Substitutions in a minibinder against a uracil-DNA glycosylase-like protein

The binder covers a patchwork of strands, loops and a short helical stretch on a uracil-DNA glycosylase-like domain-containing protein from Actinomycetota. All structures and outcomes here are model predictions, not experimental results.

Target sequence: MTHVEHGFGPVWDDKSQVLVLGSMPSPKSREMRFYYGHKRNRFWPVMAAVFHDDTCLCEGMDAESTVAERRDFALRHHMALWDVIASCDIAGASDASIRNVVANDLAPLIGASHIDHIFTTGAKAAQLYRRLCVPALARSGCRRPAMTQLPSTSPANAGMRLSDLIDAYTVVAQAAGGSSAD

Starting binder, with 63 residues and three helices: MMTAEEIREKLRRMLEEADDALDDGSPASQKRYEEVEMMMMAVDGQSDEEVLREARAFVAFMQ

The predicted pose of the binder on its target:
Amino acid sequence: MTHVEHGFGPVWDDKSQVLVLGSMPSPKSREMRFYYGHKRNRFWPVMAAVFHDDTCLCEGMDAESTVAERRDFALRHHMALWDVIASCDIAGASDASIRNVVANDLAPLIGASHIDHIFTTGAKAAQLYRRLCVPALARSGCRRPAMTQLPSTSPANAGMRLSDLIDAYTVVAQAAGGSSAD
Amino acid sequence: MMTAEEIREKLRRMLEEADDALDDGSPASQKRYEEVEMMMMAVDGQSDEEVLREARAFVAFMQ
């Protein structure tokens, strides 16, 4: 059984209005120390489409420049990025092998920002959020953002059409202040 | 006996193969990708000693 840590922090500032919340960063994202780093992950193409801003595609850029550009993209669109799992133990290859989950504490980030809506990327993140984060927020007395589960952008969900994925994620741009439609 | 680096490299190769297999759109390929990705997360950032402590589990998975 192997202990695994998230390894890097959230993207956010005091102007963030939405939080996009995954379960745990992929191996490629951990290697880059930044969110949704796998080449086949469709998160950034979807963000480019829903915000009408293709700067996050970063084609031809090195890893350090890509991370910097995507961080700036998230912040200027008032979108925070994080995951539910701060650390866990992995005993095997199945989802059931994830043990001893320590969740990130979302209350300080919510309290220091304007986040009023949380979007989970995939069903696992939504399940973990409801199980671990919701009770912790209730105990903290923190305001409770709305929550919407979105389909995974992971390569494992490649069967979903890109257009349907973009349609599902349009609500992220709407909640993040709505100005991107202009 | 596999070294820690040989274990890491074989898992990287298995992940690439599972990634390529996703083009078939099948639930089996999606499940396989997720399994290999989980094992890659378990080896990522671990010392050689930590990888070798779990080497039987990694080798069994790679069967």

Each step makes substitutions in the reference, meaning the best design so far, and is compared with it.

Step 1. Q: Binder E54, in helix 3, hydrogen-bonds to the backbone of target M1. What does E54L do to predicted affinity? A: Reduces it sharply. No reliable pose emerges. Leucine's side chain cannot hydrogen-bond, which may cost the binder an anchor at the start of the target chain.

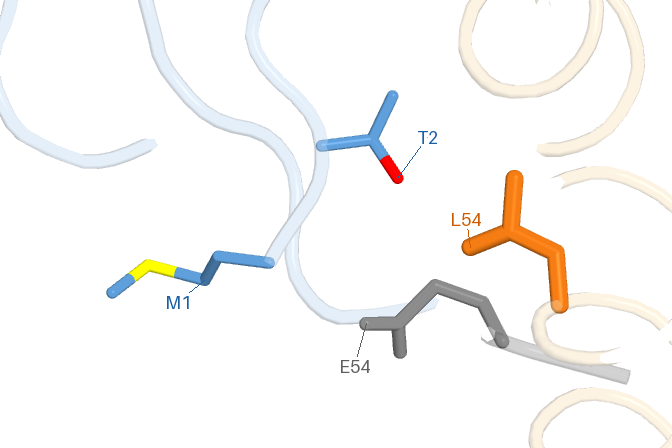
E54L beside target M1 and T2, with the old side chain gray, the new one orange and target residues blue. Only one of the repeated predictions is pictured each time, with dashes for its possible hydrogen bonds; only those that persist from model to model count as bonds in the text.

Step 2. Q: Binder E37, in helix 2, rests against target P27. Is E37R predicted to be enhancing, neutral or detrimental? A: Detrimental. The placement becomes uncertain, so contacts offer no explanation, though reversing the charge may matter.

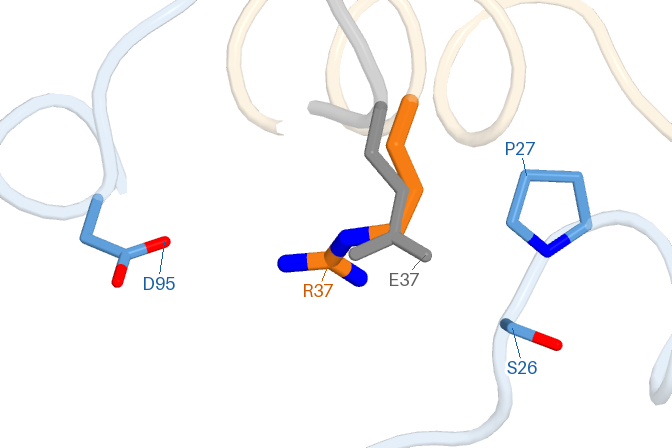
E37R with target S26, P27 and D95.

Step 3. Q: In binder helix 2, Y33 hydrogen-bonds to target H38 and touches P155 and A156, while A42 meets target I90. If built, would Y33V/A42Y beat the reference? A: Probably not; it is predicted to fall far short, with no dependable pose. Valine gives up reach and a hydroxyl, and tyrosine may crowd position 42. Either could be responsible.

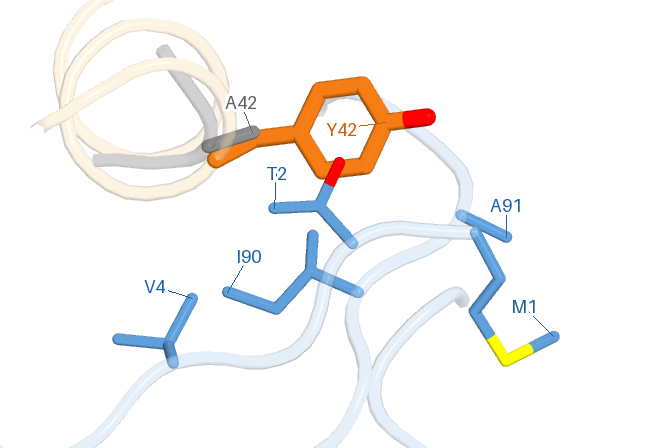
A42Y with target M1, T2, V4, I90 and A91.

Step 4. Q: Binder Y33 contacts target H38, P155 and A156, and binder M38, in helix 2, lies against target I90, A93 and I98. What does Y33L/M38Y do to predicted affinity? A: Reduces it. The model finds no convincing placement. A rigid ring may fit poorly at 38, but the lost tyrosine at 33 could also be the cause.

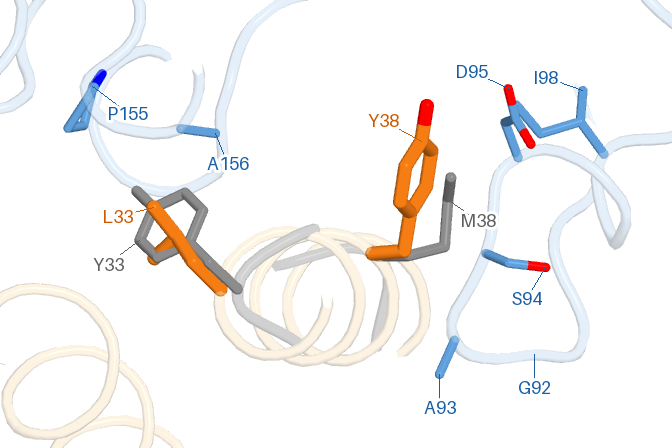
Y33L/M38Y with target G92 through D95, I98, P155 and A156.

Step 5. Q: Binder M38 touches target I90, A93 and I98, and binder E54 bonds to the backbone of target M1. How would you classify the modelled effect of M38I/E54H? A: Detrimental, and the pose is unsettled. Branching near the backbone at 38 or losing the carboxylate at 54 might explain it.

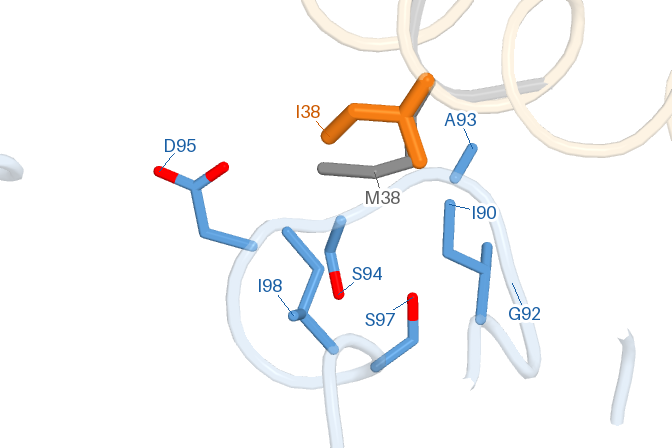
M38I with target I90, G92 through D95, S97 and I98.

Step 6. Q: Binder M41, in helix 2, sits against target M24, P27 and I90. Would M41I bind better than the reference? A: Most likely, yes, by the prediction, so it is carried forward. I41 keeps target P27 and I90 and adds V4 and R30, while binder M38 takes over the contact with target M24. A compact, less flexible hydrophobe seems to fill this spot better.

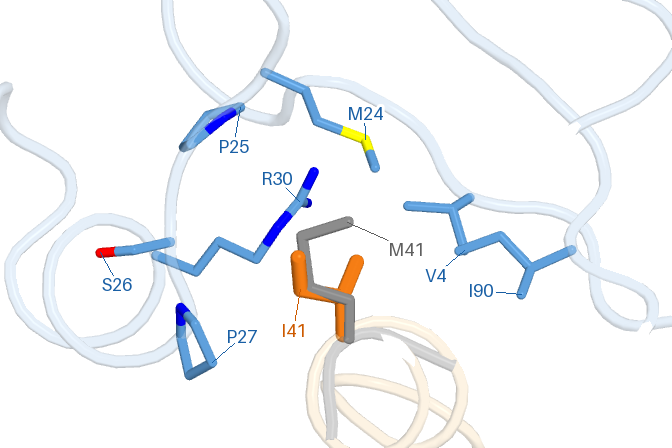
M41I with target V4, M24 through P27, R30 and I90.

Step 7. Q: Binder D19, in helix 1, hydrogen-bonds to target H38 and forms a salt bridge with R40; binder D44, in helix 2, touches target R30. What does D19V/D44Q do to predicted affinity? A: Reduces it. V19 touches both partners and makes a backbone hydrogen bond to R40, but loses aspartate's polar side-chain interactions. Q44 adds a hydrogen bond to the backbone of target P27. Losing the acid at 19 is the likelier cost, although binder D20 now pairs with target R40.

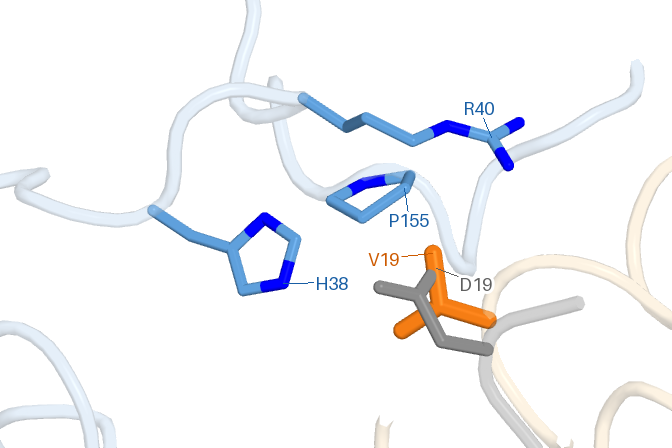
D19V with target H38, R40 and P155.

Step 8. Q: Binder A42 touches target I90. Is A42L expected to enhance binding, be neutral or harm it? A: Harm it. Leucine additionally reaches target T2 and G92, but binder I41 loses target V4 and I90, and binder D19 loses its bond to target H38. The extra bulk probably levers better contacts apart.

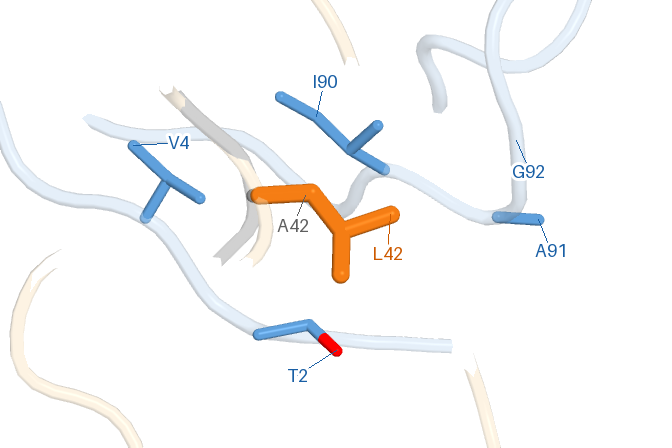
A42L with target T2, V4, I90, A91 and G92.

Step 9. Q: Binder A42 meets target I90, while binder V51, in helix 3, has no consistent target contact. Would A42L/V51I outdo the reference? A: Probably not; predicted binding is weaker. L42 touches target T2 and I90, and I51 makes no lasting contact. Binder I41 again loses target V4 and binder D19 its bond to target H38, suggesting the same crowding.

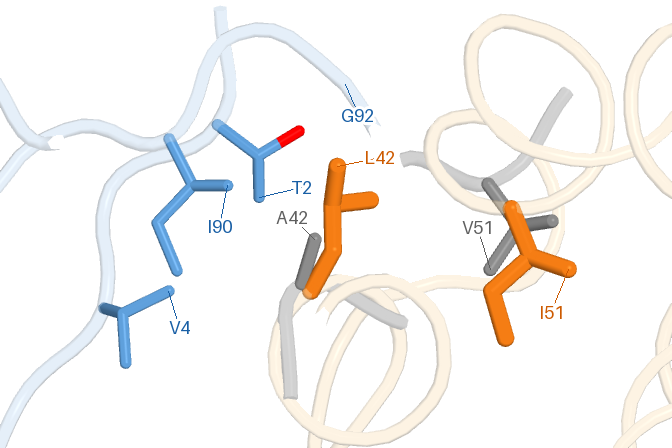
A42L/V51I with target T2, V4, I90 and G92.

Step 10. Q: Binder M38 contacts target M24, I90, A93 and I98, and binder D44 touches target R30. What does M38L/D44Q do to predicted affinity? A: Raises it, and both substitutions join the reference. L38 trades target M24 for S94, keeping the rest. Q44 touches target P27 and R30 and hydrogen-bonds to the P27 backbone, as an amide donor can. Leucine's shape may also help, but neither substitution is tested alone.

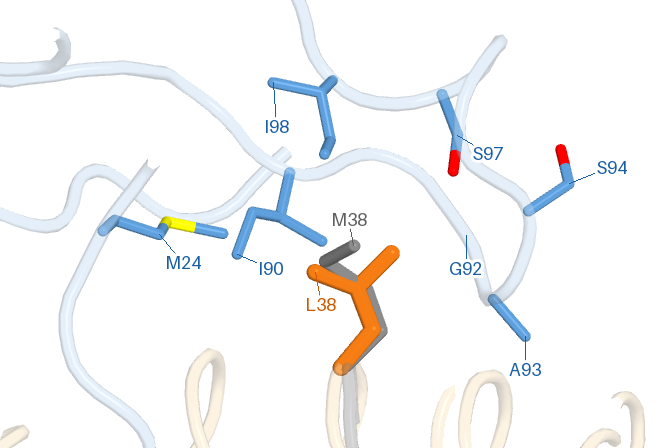
M38L with target M24, I90, G92, A93, S94, S97 and I98.

Step 11. Q: In binder helix 2, M40 leans on target P27 and A42 on target I90. Which way does M40L/A42L move modelled affinity? A: Strongly downward. L40 keeps P27 and L42 adds target T2, but binder I41 loses target I90. That echoes A42L alone, making position 42 the main suspect.

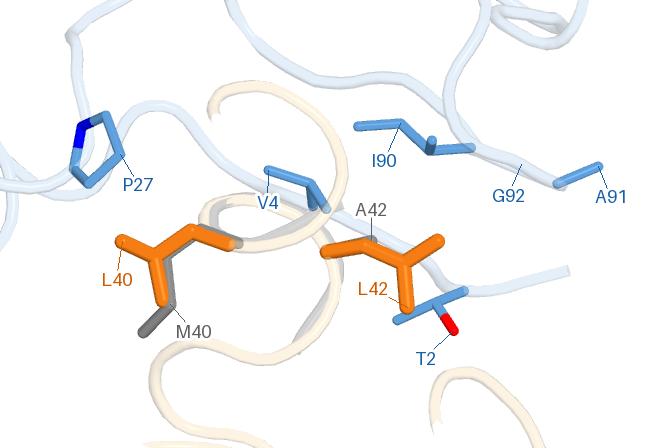
M40L/A42L with target T2, V4, P27, I90, A91 and G92.

Step 12. Q: Binder D19 bonds to target H38 and R40, including the R40 salt bridge, and binder M40 touches target P27. If built, would D19E/M40L beat the reference? A: Most likely, yes; predicted binding improves, and the pair is kept. E19 preserves those bonds and also lies against target R40, while L40 still touches P27. Binder L38 shifts from target A93 to A96 and S97. The longer acid may suit the arginine better, though the credit cannot be divided.

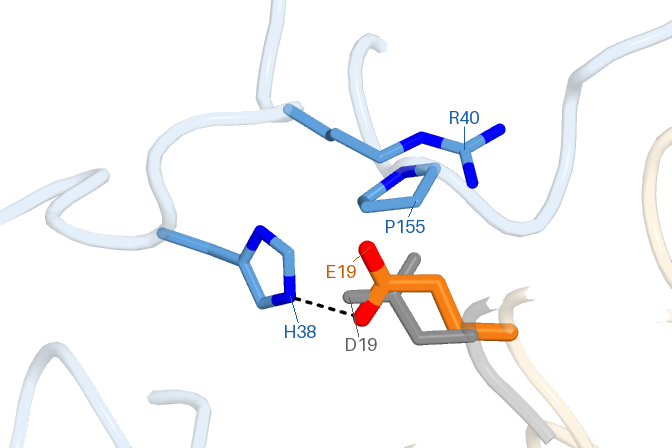
D19E with target H38, R40 and P155.

Step 13. Q: Binder L22, in helix 1, rests on target P155 and A156, and binder A42 now touches target T2 and I90. What does L22F/A42K do to predicted affinity? A: Reduces it greatly. F22 adds target A158 and K42 hydrogen-bonds to the backbone of target A91, yet binder L38 loses target A96 and S97. Either larger side chain may displace the binder, and 42 has already looked cramped.

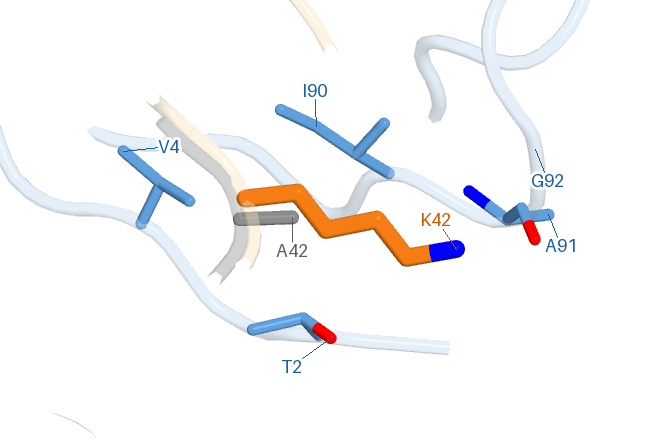
A42K with target T2, V4, I90, A91 and G92.

Step 14. Q: Binder E34, in helix 2, contacts target A156, and binder A42 contacts target T2 and I90. Is E34S/A42M enhancing, neutral or detrimental in the model? A: Highly detrimental. S34 only grazes target A93 and A156, M42 retains just I90, and binder L38 again loses target A96 and S97. Too little reach at 34, too much bulk at 42, or both could account for it.

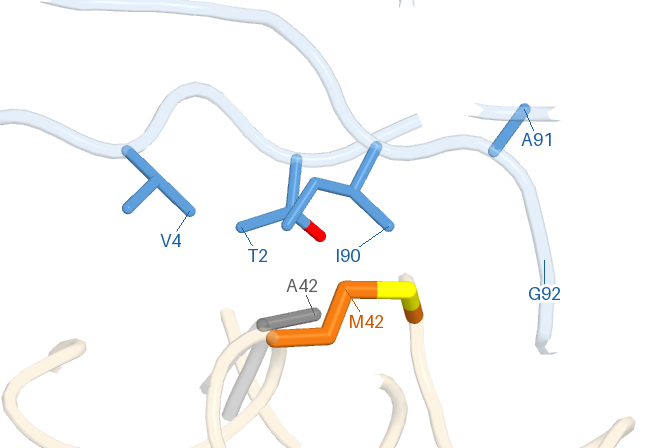
A42M with target T2, V4, I90, A91 and G92.

Step 15. Q: Binder E19 and D23, in helix 1, both form salt bridges with target R40, and E19 also bonds to target H38. Would E19Q/D23E surpass the reference? A: Probably not; it is predicted to trail badly. Q19 keeps the H38 bond and touches target R40 and P155, but has no charge. E23 makes no stable contact. Losing both salt bridges is the probable cause.

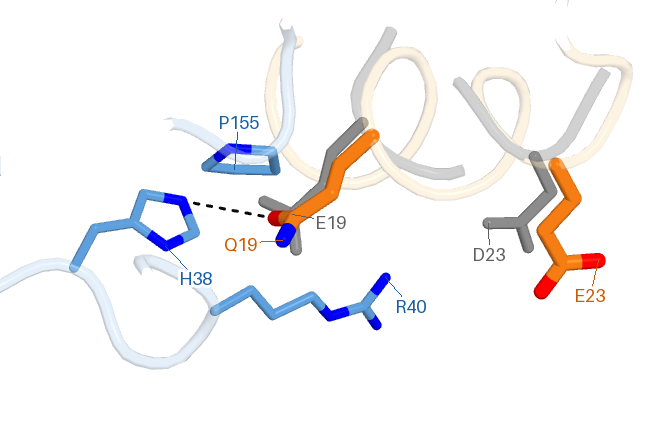
E19Q/D23E with target H38, R40 and P155.

Step 16. Q: Binder L38 nestles against target I90, A96, S97 and I98. What does L38V do to predicted affinity? A: Reduces it. V38 loses S97, and binder Q46 and E54 lose their bonds to the backbone of target H3 and M1, respectively. Valine may be too short and, like isoleucine, branches near the backbone, which suits a helix less well.

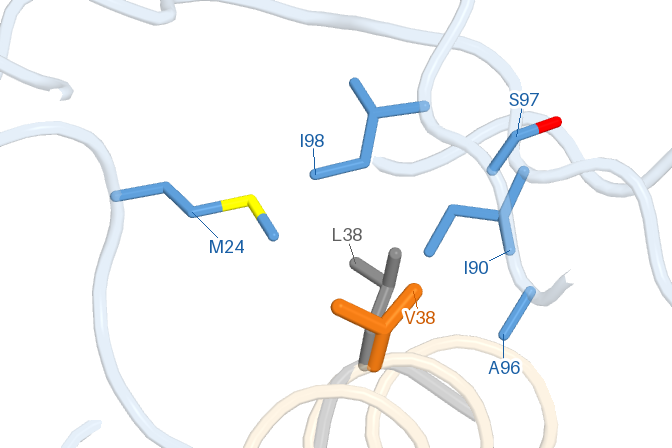
L38V with target M24, I90, A96, S97 and I98.

Step 17. Q: Binder L22 touches target P155 and A156. Binder F61, in helix 3, touches target D95 and shares a backbone hydrogen bond with A93. How does L22M/F61I rate for predicted affinity? A: Severely detrimental. M22 keeps both partners, but I61 has no persistent contact, and binder A60 leaves target A93. This points toward the missing aromatic ring, without clearing M22.

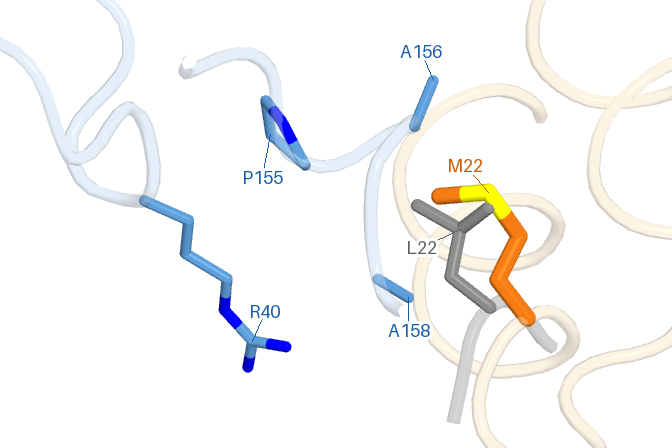
L22M with target R40, P155, A156 and A158.

Step 18. Q: Binder L38 contacts target I90, A96, S97 and I98, and binder E54 bonds to the backbone of target M1. If built, would L38K/E54K beat the reference? A: Probably not; it is expected to be far weaker, and no trustworthy pose results. Lysine would bring charge into a largely nonpolar patch at 38 and remove the hydrogen-bond acceptor at 54. Either may be damaging.

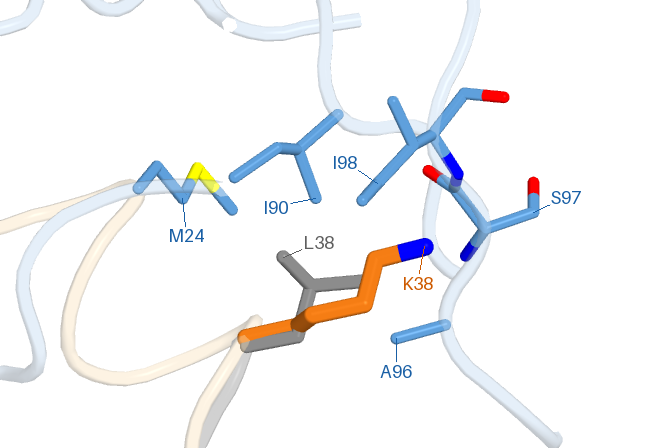
L38K, overlaid on the earlier design's pose, with target M24, I90, A96, S97 and I98.

The best design overall comes from step 12 and carries D19E/M38L/M40L/M41I/D44Q. It is predicted to bind far better than the start, with a confidently modelled interface.

Final binder: MMTAEEIREKLRRMLEEAEDALDDGSPASQKRYEEVELMLIAVQGQSDEEVLREARAFVAFMQ

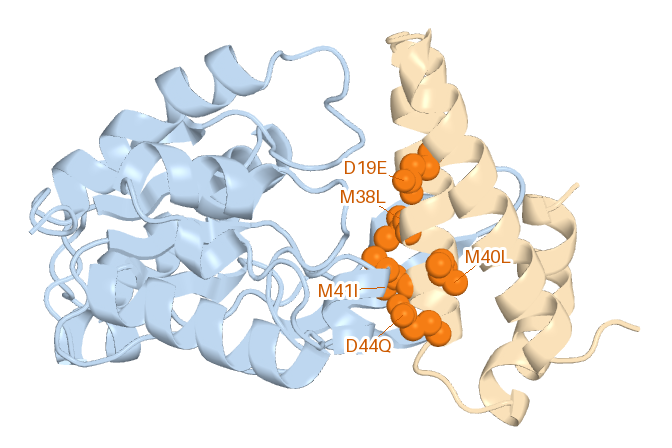
The final complex, with the target pale blue, the binder pale orange and side chains that differ from the start as orange spheres.

What does this target want from a binder? The predictions favor a hydrophobic center on helix 2: leucine at 38 against target I90 and I98, isoleucine at 41 between target V4, P27 and I90, and a small alanine at 42. Around it, they favor acids at binder 19 and 23 for target R40, and glutamate at 54 for the backbone of target M1. Binder L40 and Q44 sit well beside target P27, though both arrive paired with other substitutions. Binder E37 is worth keeping, as are L22, Y33, E34 and F61 on less direct evidence.

The predictions disfavor bulk at binder 42, arginine at 37, and losing the acid at 19 or 54. At 38 they disfavor valine and possibly isoleucine, tyrosine and lysine. An added contact appears to be of little use when it pushes established ones apart.